Target, a DUF3795 domain-containing protein from Archaea: MAEAIAYCGLDCSKCDAFIATQTEDLERMEQIAERWTRELGAQFTAQDTVCGGCLSSRISGWCQRICLIRPCAEKRGVETCAHCSDYQCEKLERFLSDEPKAREYLEATKKSLLDTN

Starting design, a 69-residue minibinder: PPELYDLIERAAASDDETYRAVAEFFREMIELYREADRLGLLSDEEKEFLRELTWYNYHFHRARRRARR

This is the structural model for those sequences.
């Protein structure tokens, strides 16, 4: 799969919901919805798990109902959170505390933006 | 705000009765706001508050899972 990096640095190509959508795996969608329902104390259906990626027009119920990062990044018109003048804001840092690979991606992106080359 | 994340962590680390009471509070508030949104009753600021409620609820349950280890 082609790399699909979210505003927050997550790799959508490794996301369960994205993969289930790309492969049209209805059983996996049901399993994801059950996990989200259990973990978030709120009802999700298999259809809620359908996701074309953070940068797409078709985002999951998790993205629509929960995420604060995507709507902030879109409103500010940044390519990723590493491009934001408020990089490492509280909501991003709280999210990334359990997402070391996403943090690594954003740090590498920030370093690249600061380099003269 | 940092104070709210700290409160969430303390609630998530509490006994089961306290955890369930806080979880129920989140669920009821989110359901109210989602229904109000469906009915066209929310201002832009109230829609933002609903998204914040769901964000803090996510962190609350995430913290609970960590605390139960």
């Amino acid at each position: 799969m082609a790399e699909a990096i979210a505003y927050c640095g997550l790799d959508c190509s490794k996301c369960d919901a994205f993969i289930a959508t790309q492969t049209e795996d209805l059983e996996r969608m049901e399993q994801i919805a059950e996990r989200w329902t259990r973990e978030l104390g709120a009802q999700f259906t298999a259809q809620d798990t359908v996701c074309g990626g953070c940068l797409s027009s078709r985002i999951s119920g998790w993205c629509q109902r929960i995420c604060l990062i995507r709507p902030c990044a879109e409103k500010r018109g940044v390519e990723t959170c590493a491009h934001c003048s408020d990089y490492q804001c509280e909501k991003l840092e709280r999210f990334l505390s359990d997402e070391p690979k996403a943090r690594e991606y954003l740090e590498a992106t920030k370093k690249s933006l600061l380099d003269t080359n | 705000p940092p104070e709210l994340y700290d409160l969430i962590e303390r609630a998530a680390a509490s006994d089961d009765e306290t955890y369930r009471a806080v979880a129920e509070f989140f669920r009821e508030m989110i359901e109210l706001y989602r229904e109000a949104d469906r009915l066209g009753l929310l201002s832009d600021e109230e829609k933002e508050f609903l998204r914040e409620l769901t964000w803090y609820n996510y962190h609350f349950h995430r913290a609970r899972r960590r605390a139960r280890r």

The site is a mostly helical surface of the target. Its hydrophobic residues include Leu40, Trp62, Ile66, Leu68, Ile69 and Phe95, and its charged ones include Glu39, Arg65, Glu90, Arg94 and Asp98. The binder lays its third helix across this surface, with further contacts from the first and second helices. Every structure and every effect on binding described here is a computational prediction, not a measurement.

The first round tries p.Tyr5Lys in the binder's first helix, where the tyrosine rests against the target's Glu90 and Arg94. Predicted affinity is far lower, and the variant has no reliable placement on the target. Lysine could in principle pair with Glu90, but it gives up a broad ring and brings a positive charge near Arg94, and either could be costly. The starting sequence remains the working design.

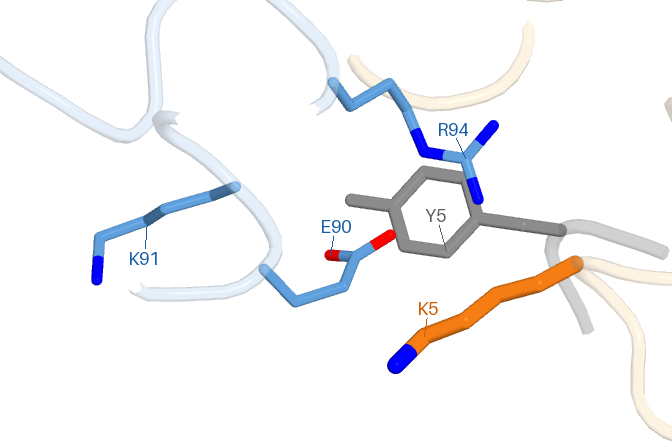
The p.Tyr5Lys mutation beside the target's Glu90, Lys91 and Arg94, with the old side chain in gray, the new one in orange and target residues in blue. Here and below, any dashes link polar atoms that lie close in one sampled model; the text goes by what most predictions agree on, which may be fewer bonds.

One turn along the helix, p.Glu9Asp shortens an acid that has no consistent partner on the target. Predicted binding is essentially unchanged, and the mutation is left behind. Asp9 forms a salt bridge with the target's Arg94, but the binder's Arg62 and Arg66 lose theirs with Asp98 and now sit near the like-charged Arg94. Gains and losses may simply cancel.

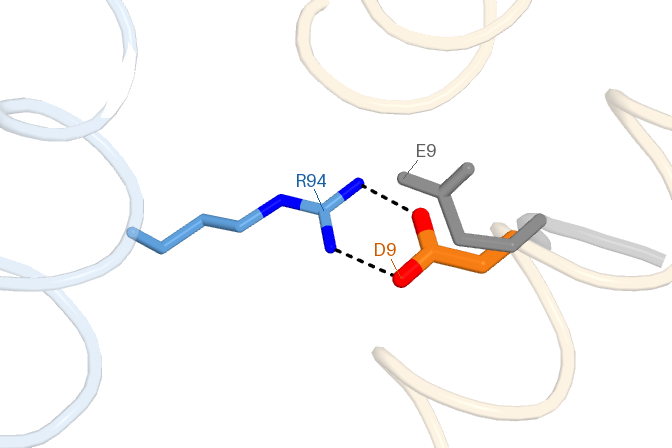
The p.Glu9Asp mutation with the target's Arg94.

Next comes a pair, p.Pro1Ser/p.Arg51Gln. The binder's terminal proline only grazes the target's Glu90, while Arg51, in the third helix, hydrogen-bonds to the backbone of Gln64 and Cys67 and leans on Leu68 and Pro71. The modelled interface improves, and both mutations enter the working design. Ser1 makes a hydrogen bond to Glu90 through its backbone, plausibly because it has the NH that proline lacks. Gln51 gives up Pro71 but keeps Leu68 and both backbone partners, so those bonds need no positive charge. The credit cannot be divided between the two.

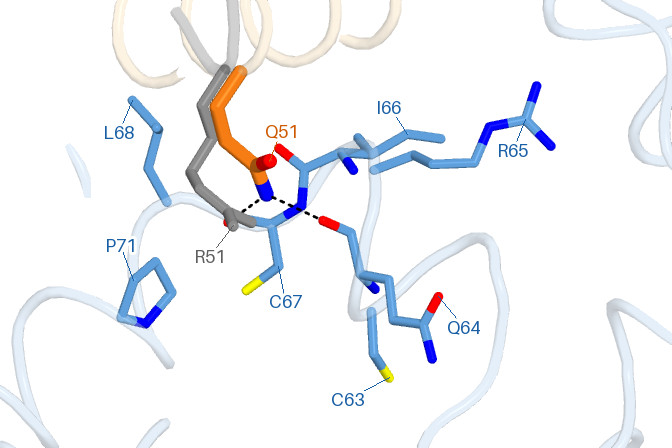
The p.Arg51Gln mutation among the target's Gln64, Cys67, Leu68 and Pro71.

With p.Ser1Tyr, a large aromatic residue replaces the serine whose backbone bonds to the target's Glu90. This is predicted to diminish binding, so serine stays. Tyr1 finds no lasting contact, which suggests that the ring has nowhere to settle and may pull the terminus away from the acid.

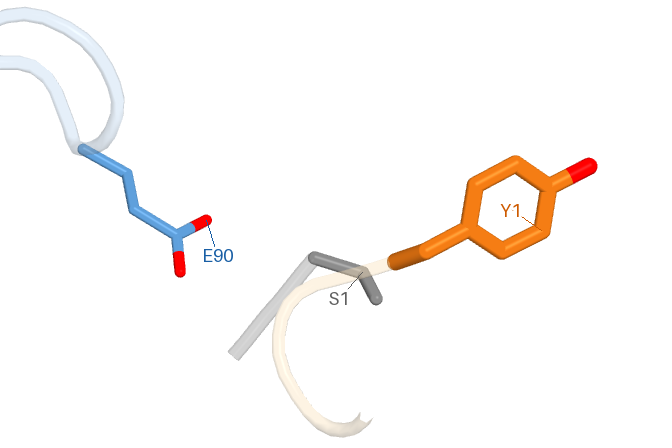
The p.Ser1Tyr mutation near the target's Glu90.

The round with p.Tyr58Leu/p.His61Lys changes two rings on the third helix. Tyr58 lies against the target's Leu40, Trp62, Ile66 and Phe95, and His61 against Glu39 and Leu40. Predicted affinity is lower, and the pair is dropped. Leu58 reaches only Trp62 and Ile66, Lys61 hardly meets Glu39, and the binder's Arg62 loses hydrogen bonds to Arg94 and Ser97. Neither new residue covers Leu40, a plausible cost, though either mutation could be responsible.

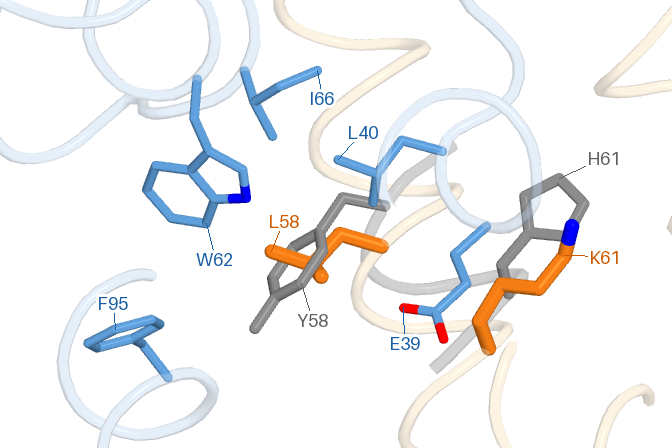
The p.Tyr58Leu/p.His61Lys mutations with the target's Glu39, Leu40, Trp62, Ile66 and Phe95.

On its own, p.Tyr58Phe removes just the hydroxyl from the ring that sits among the target's Leu40, Trp62, Ile66 and Phe95. The change is predicted to boost binding and joins the working design. Phe58 keeps all of those neighbors, while the binder's Arg62 settles against Phe95 and its Arg65 gains a salt bridge with Glu39. Burying a hydroxyl without a bonding partner is costly, so a purely nonpolar ring probably suits this hydrophobic patch better.

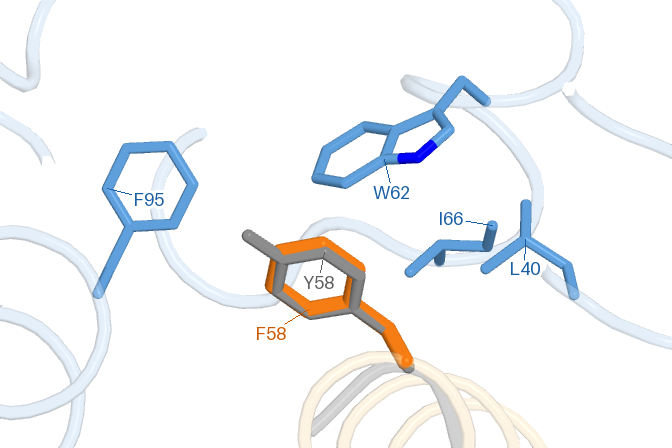
The p.Tyr58Phe mutation among the target's Leu40, Trp62, Ile66 and Phe95.

In p.Asn57Ile/p.Phe58Leu, that ring changes together with its neighbor, an asparagine hydrogen-bonded to the backbone of the target's Leu40. The modelled interface deteriorates severely, leaving no dependable binding position, and neither mutation is kept. Isoleucine's side chain cannot make the hydrogen bond, and leucine likely fills less of the patch. Both variants with Leu58 fare poorly, but each carries a second mutation that may share the blame.

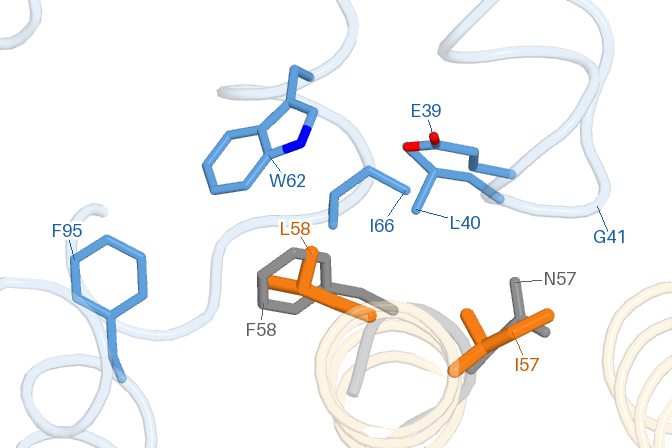
The p.Asn57Ile/p.Phe58Leu mutations with the target's Leu40, Trp62, Ile66 and Phe95.

Over on the second helix, p.Arg34Glu reverses the charge of a binder arginine that lies against the target's own Arg65. Predicted affinity stays about level, and the working design keeps its arginine. Glu34 does turn the like-charge pairing into a salt bridge, and the contacts leave the lack of benefit unexplained. Perhaps water screens the charges here enough that their sign matters little.

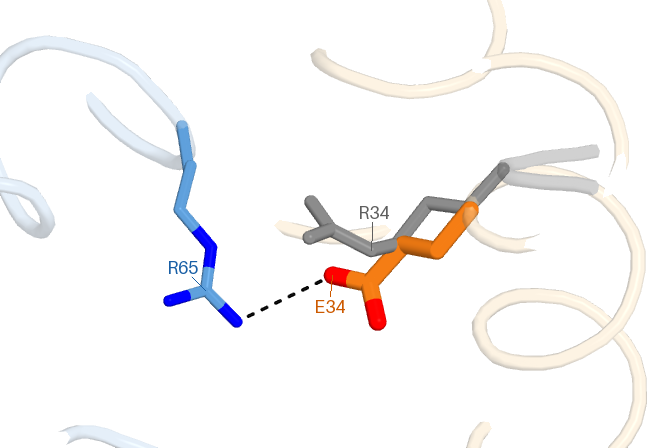
The p.Arg34Glu mutation beside the target's Arg65.

The mutation p.His61Asn puts a small amide in place of the binder ring that touches the target's Glu39 and Leu40. The modelled interface deteriorates, so histidine is retained. Asn61 still meets Glu39 but loses Leu40, and the binder's Arg34 comes away from the target's Arg65. Lysine at position 61 also misses Leu40, which suggests that histidine's flat ring is useful for spanning both target residues.

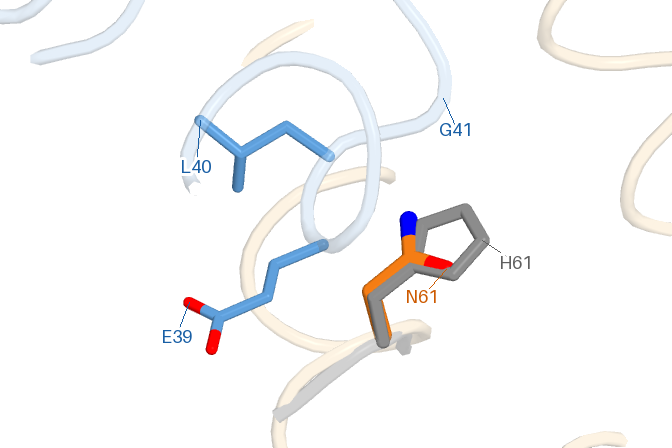
The p.His61Asn mutation with the target's Glu39, Leu40 and Gly41.

Two helices change together in p.Arg34Tyr/p.His59Gln. The binder's Arg34 adjoins the target's Arg65, and His59 rests on Arg94. Together the mutations are predicted to diminish binding sharply, and they are set aside. Tyr34 touches Ala42 and both contacts and hydrogen-bonds to the target's Arg65, but Gln59 only brushes Arg94 and Phe95. The binder's His61, Arg62 and Arg65 also lose contacts with Leu40, Ser97 and Glu39, respectively. A loosened third helix may outweigh the tyrosine's gains, although neither mutation is tested alone.

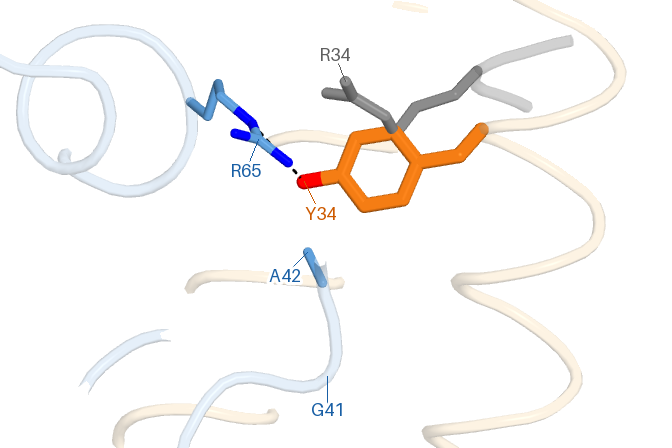
The p.Arg34Tyr mutation near the target's Gly41, Ala42 and Arg65.

With p.Trp55Val, a small branched side chain replaces the third-helix tryptophan, which spreads across the target's Ile66, Cys67, Leu68, Ile69, Lys91 and Phe95. Predicted affinity is much lower, and the variant is discarded. No trustworthy arrangement of the complex emerges, probably because valine leaves most of the indole ring's space empty.

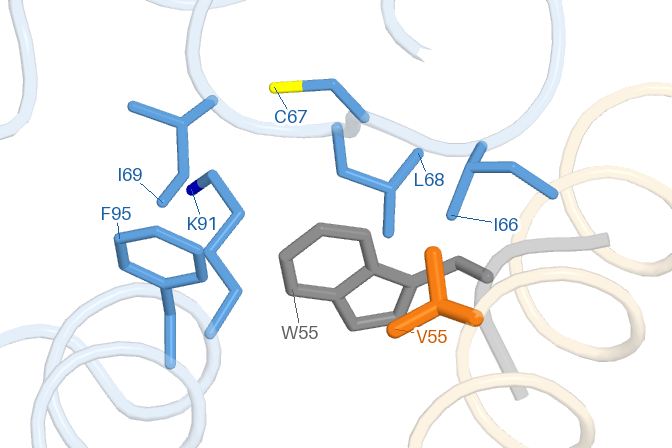
The p.Trp55Val mutation with the target's Ile66 to Ile69, Lys91 and Phe95.

A longer, more helix-friendly hydrophobe takes the same spot in p.Trp55Leu, facing the target's Ile66 to Ile69, Lys91 and Phe95. This is predicted to diminish binding greatly, and tryptophan stays. The binder's position is again uncertain. Hydrophobicity alone seems insufficient without the size and flat shape of the indole.

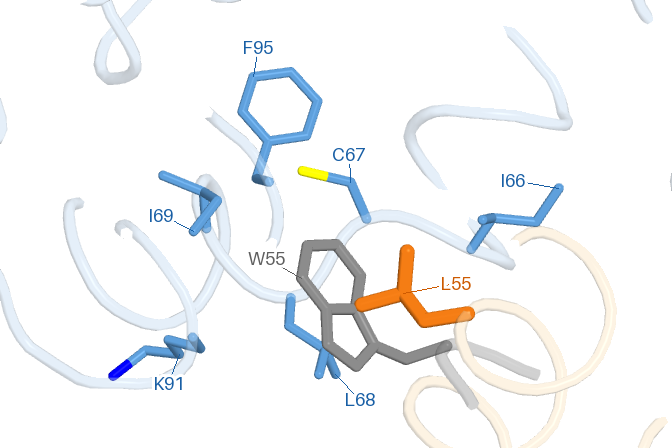
The p.Trp55Leu mutation with the target's Ile66 to Ile69, Lys91 and Phe95.

The next round, p.Trp55Gln, offers a polar side chain to the largely nonpolar surface under the tryptophan. The modelled interface deteriorates badly, and the mutation is rejected. Gln55 hydrogen-bonds to the backbone of the target's Ile66 and touches Leu68, but the binder shifts, and its Ser1, Pro2 and Tyr5 all lose Glu90. A hydrogen bond appears to be a poor trade for broad packing that helps hold the whole binder in place.

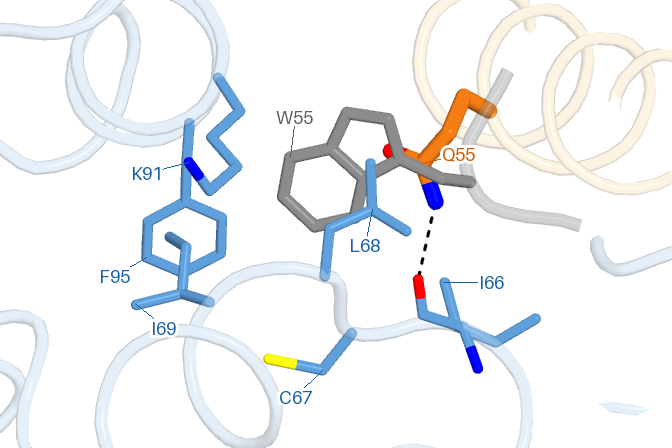
The p.Trp55Gln mutation with the target's Ile66 to Ile69, Lys91 and Phe95.

In p.Trp55Pro, a ring tied to the backbone replaces the one that reaches from the target's Leu68 to Phe95. Predicted affinity falls steeply, and the working design is unchanged. The variant has no well-defined place on the target. Proline may distort the helix, but the loss of the large aromatic surface, common to all these replacements, could be explanation enough.

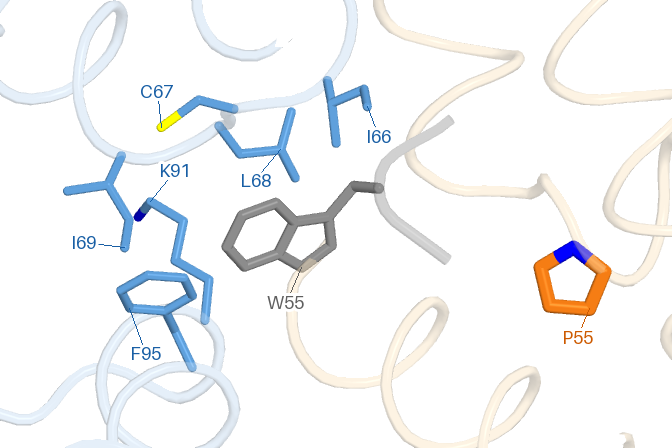
The p.Trp55Pro variant laid onto the earlier design's pose, with the target's Ile66 to Ile69, Lys91 and Phe95.

A turn earlier, p.Gln51Val replaces the binder glutamine that hydrogen-bonds to the backbone of the target's Gln64 and Cys67 and lies against its Arg65 and Leu68. A large loss of binding is predicted, so glutamine remains. The complex cannot be placed with any certainty. Arginine and glutamine both have the reach and the hydrogen-bond donors to engage that backbone, and valine's lack of either is the likely problem.

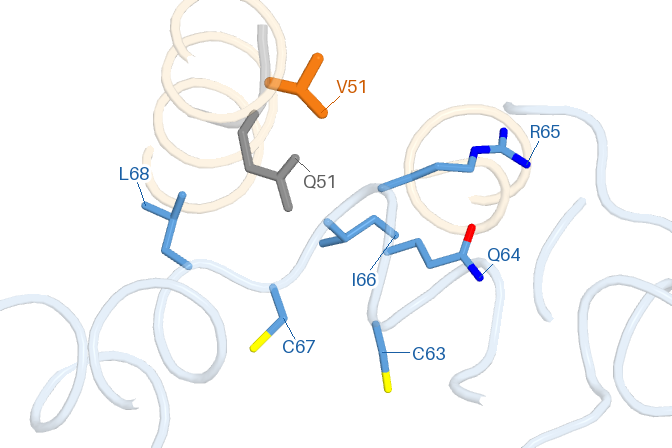
The p.Gln51Val variant laid onto the earlier design's pose, with the target's Gln64, Arg65, Cys67 and Leu68.

The charge reversal p.Arg62Asp alters a well-connected binder residue. Arg62 hydrogen-bonds to the target's Ser97 and to the backbone of Arg94 and Phe95, lies against Phe95 and Asp98, and forms a salt bridge with Asp98. Predicted affinity is far lower, and the mutation is not kept. Asp62 holds no stable contact with the target. It is short and negative, presumably a poor match for backbone carbonyls and a neighboring acid.

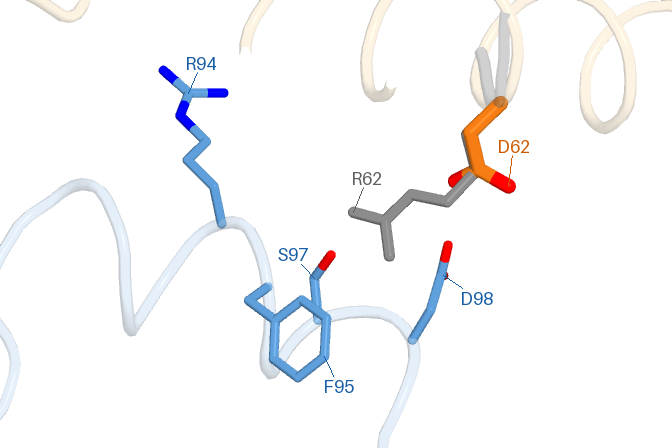
The p.Arg62Asp mutation with the target's Arg94, Phe95, Ser97 and Asp98.

With p.Thr54Ser, a methyl group comes off the binder threonine that hydrogen-bonds to the backbone of the target's Arg65 and touches Ile66. The modelled interface improves, and the mutation is carried forward. Ser54 keeps both interactions, and farther along the helix the binder's Arg66 gains a hydrogen bond to Ser97. The local contacts do not explain the gain, though a smaller side chain may let the helix seat more comfortably.

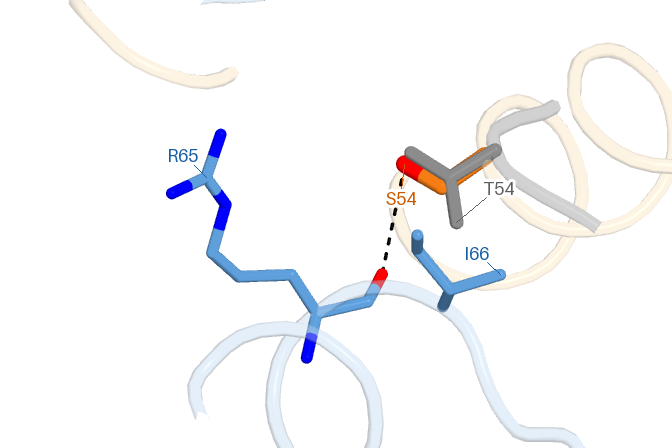
The p.Thr54Ser mutation beside the target's Arg65 and Ile66.

The best design overall carries p.Pro1Ser/p.Arg51Gln/p.Thr54Ser/p.Tyr58Phe. Its predicted affinity is far higher than that of the start, and its interface is modelled with confidence.

Final design: SPELYDLIERAAASDDETYRAVAEFFREMIELYREADRLGLLSDEEKEFLQELSWYNFHFHRARRRARR

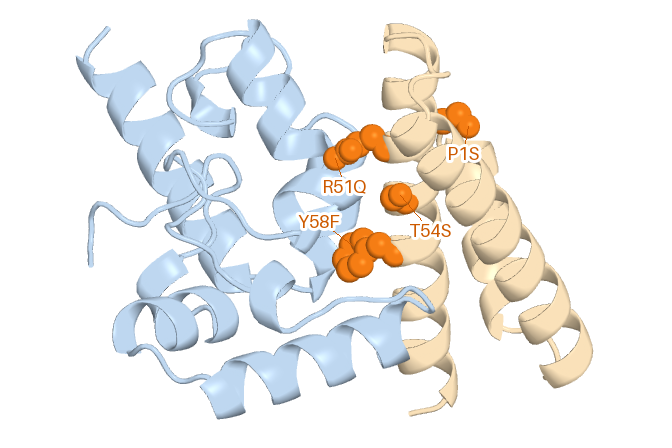
The whole final complex, with the target in pale blue, the binder in pale orange and the side chains that differ from the start as orange spheres.

For this target, the predictions favor a binder helix anchored by two aromatic residues. Tryptophan at 55 covers the target's Cys67 to Ile69, Lys91 and Phe95, and every smaller replacement tried is heavily penalized. At 58, phenylalanine is preferred to tyrosine against Leu40, Trp62, Ile66 and Phe95.

Around these anchors, the predictions favor side chains that hydrogen-bond to the target's backbone: glutamine at 51 for Gln64 and Cys67, a small serine at 54 for Arg65, and arginine at 62 for Arg94 and Phe95, where it also pairs with Asp98. The binder's Tyr5 and His61 are worth keeping for their ring packing. Its Asn57 and His59 look useful too, though they are changed only alongside other residues. Serine beats tyrosine at position 1, even if its bond to Glu90 is absent from the final model.

The changes to avoid are those that shrink the rings, put a short hydrophobe at 51 or place an acid at 62. Extra salt bridges from positions 9 and 34 bring no predicted benefit, whereas small adjustments that preserve the central packing and backbone hydrogen bonds do.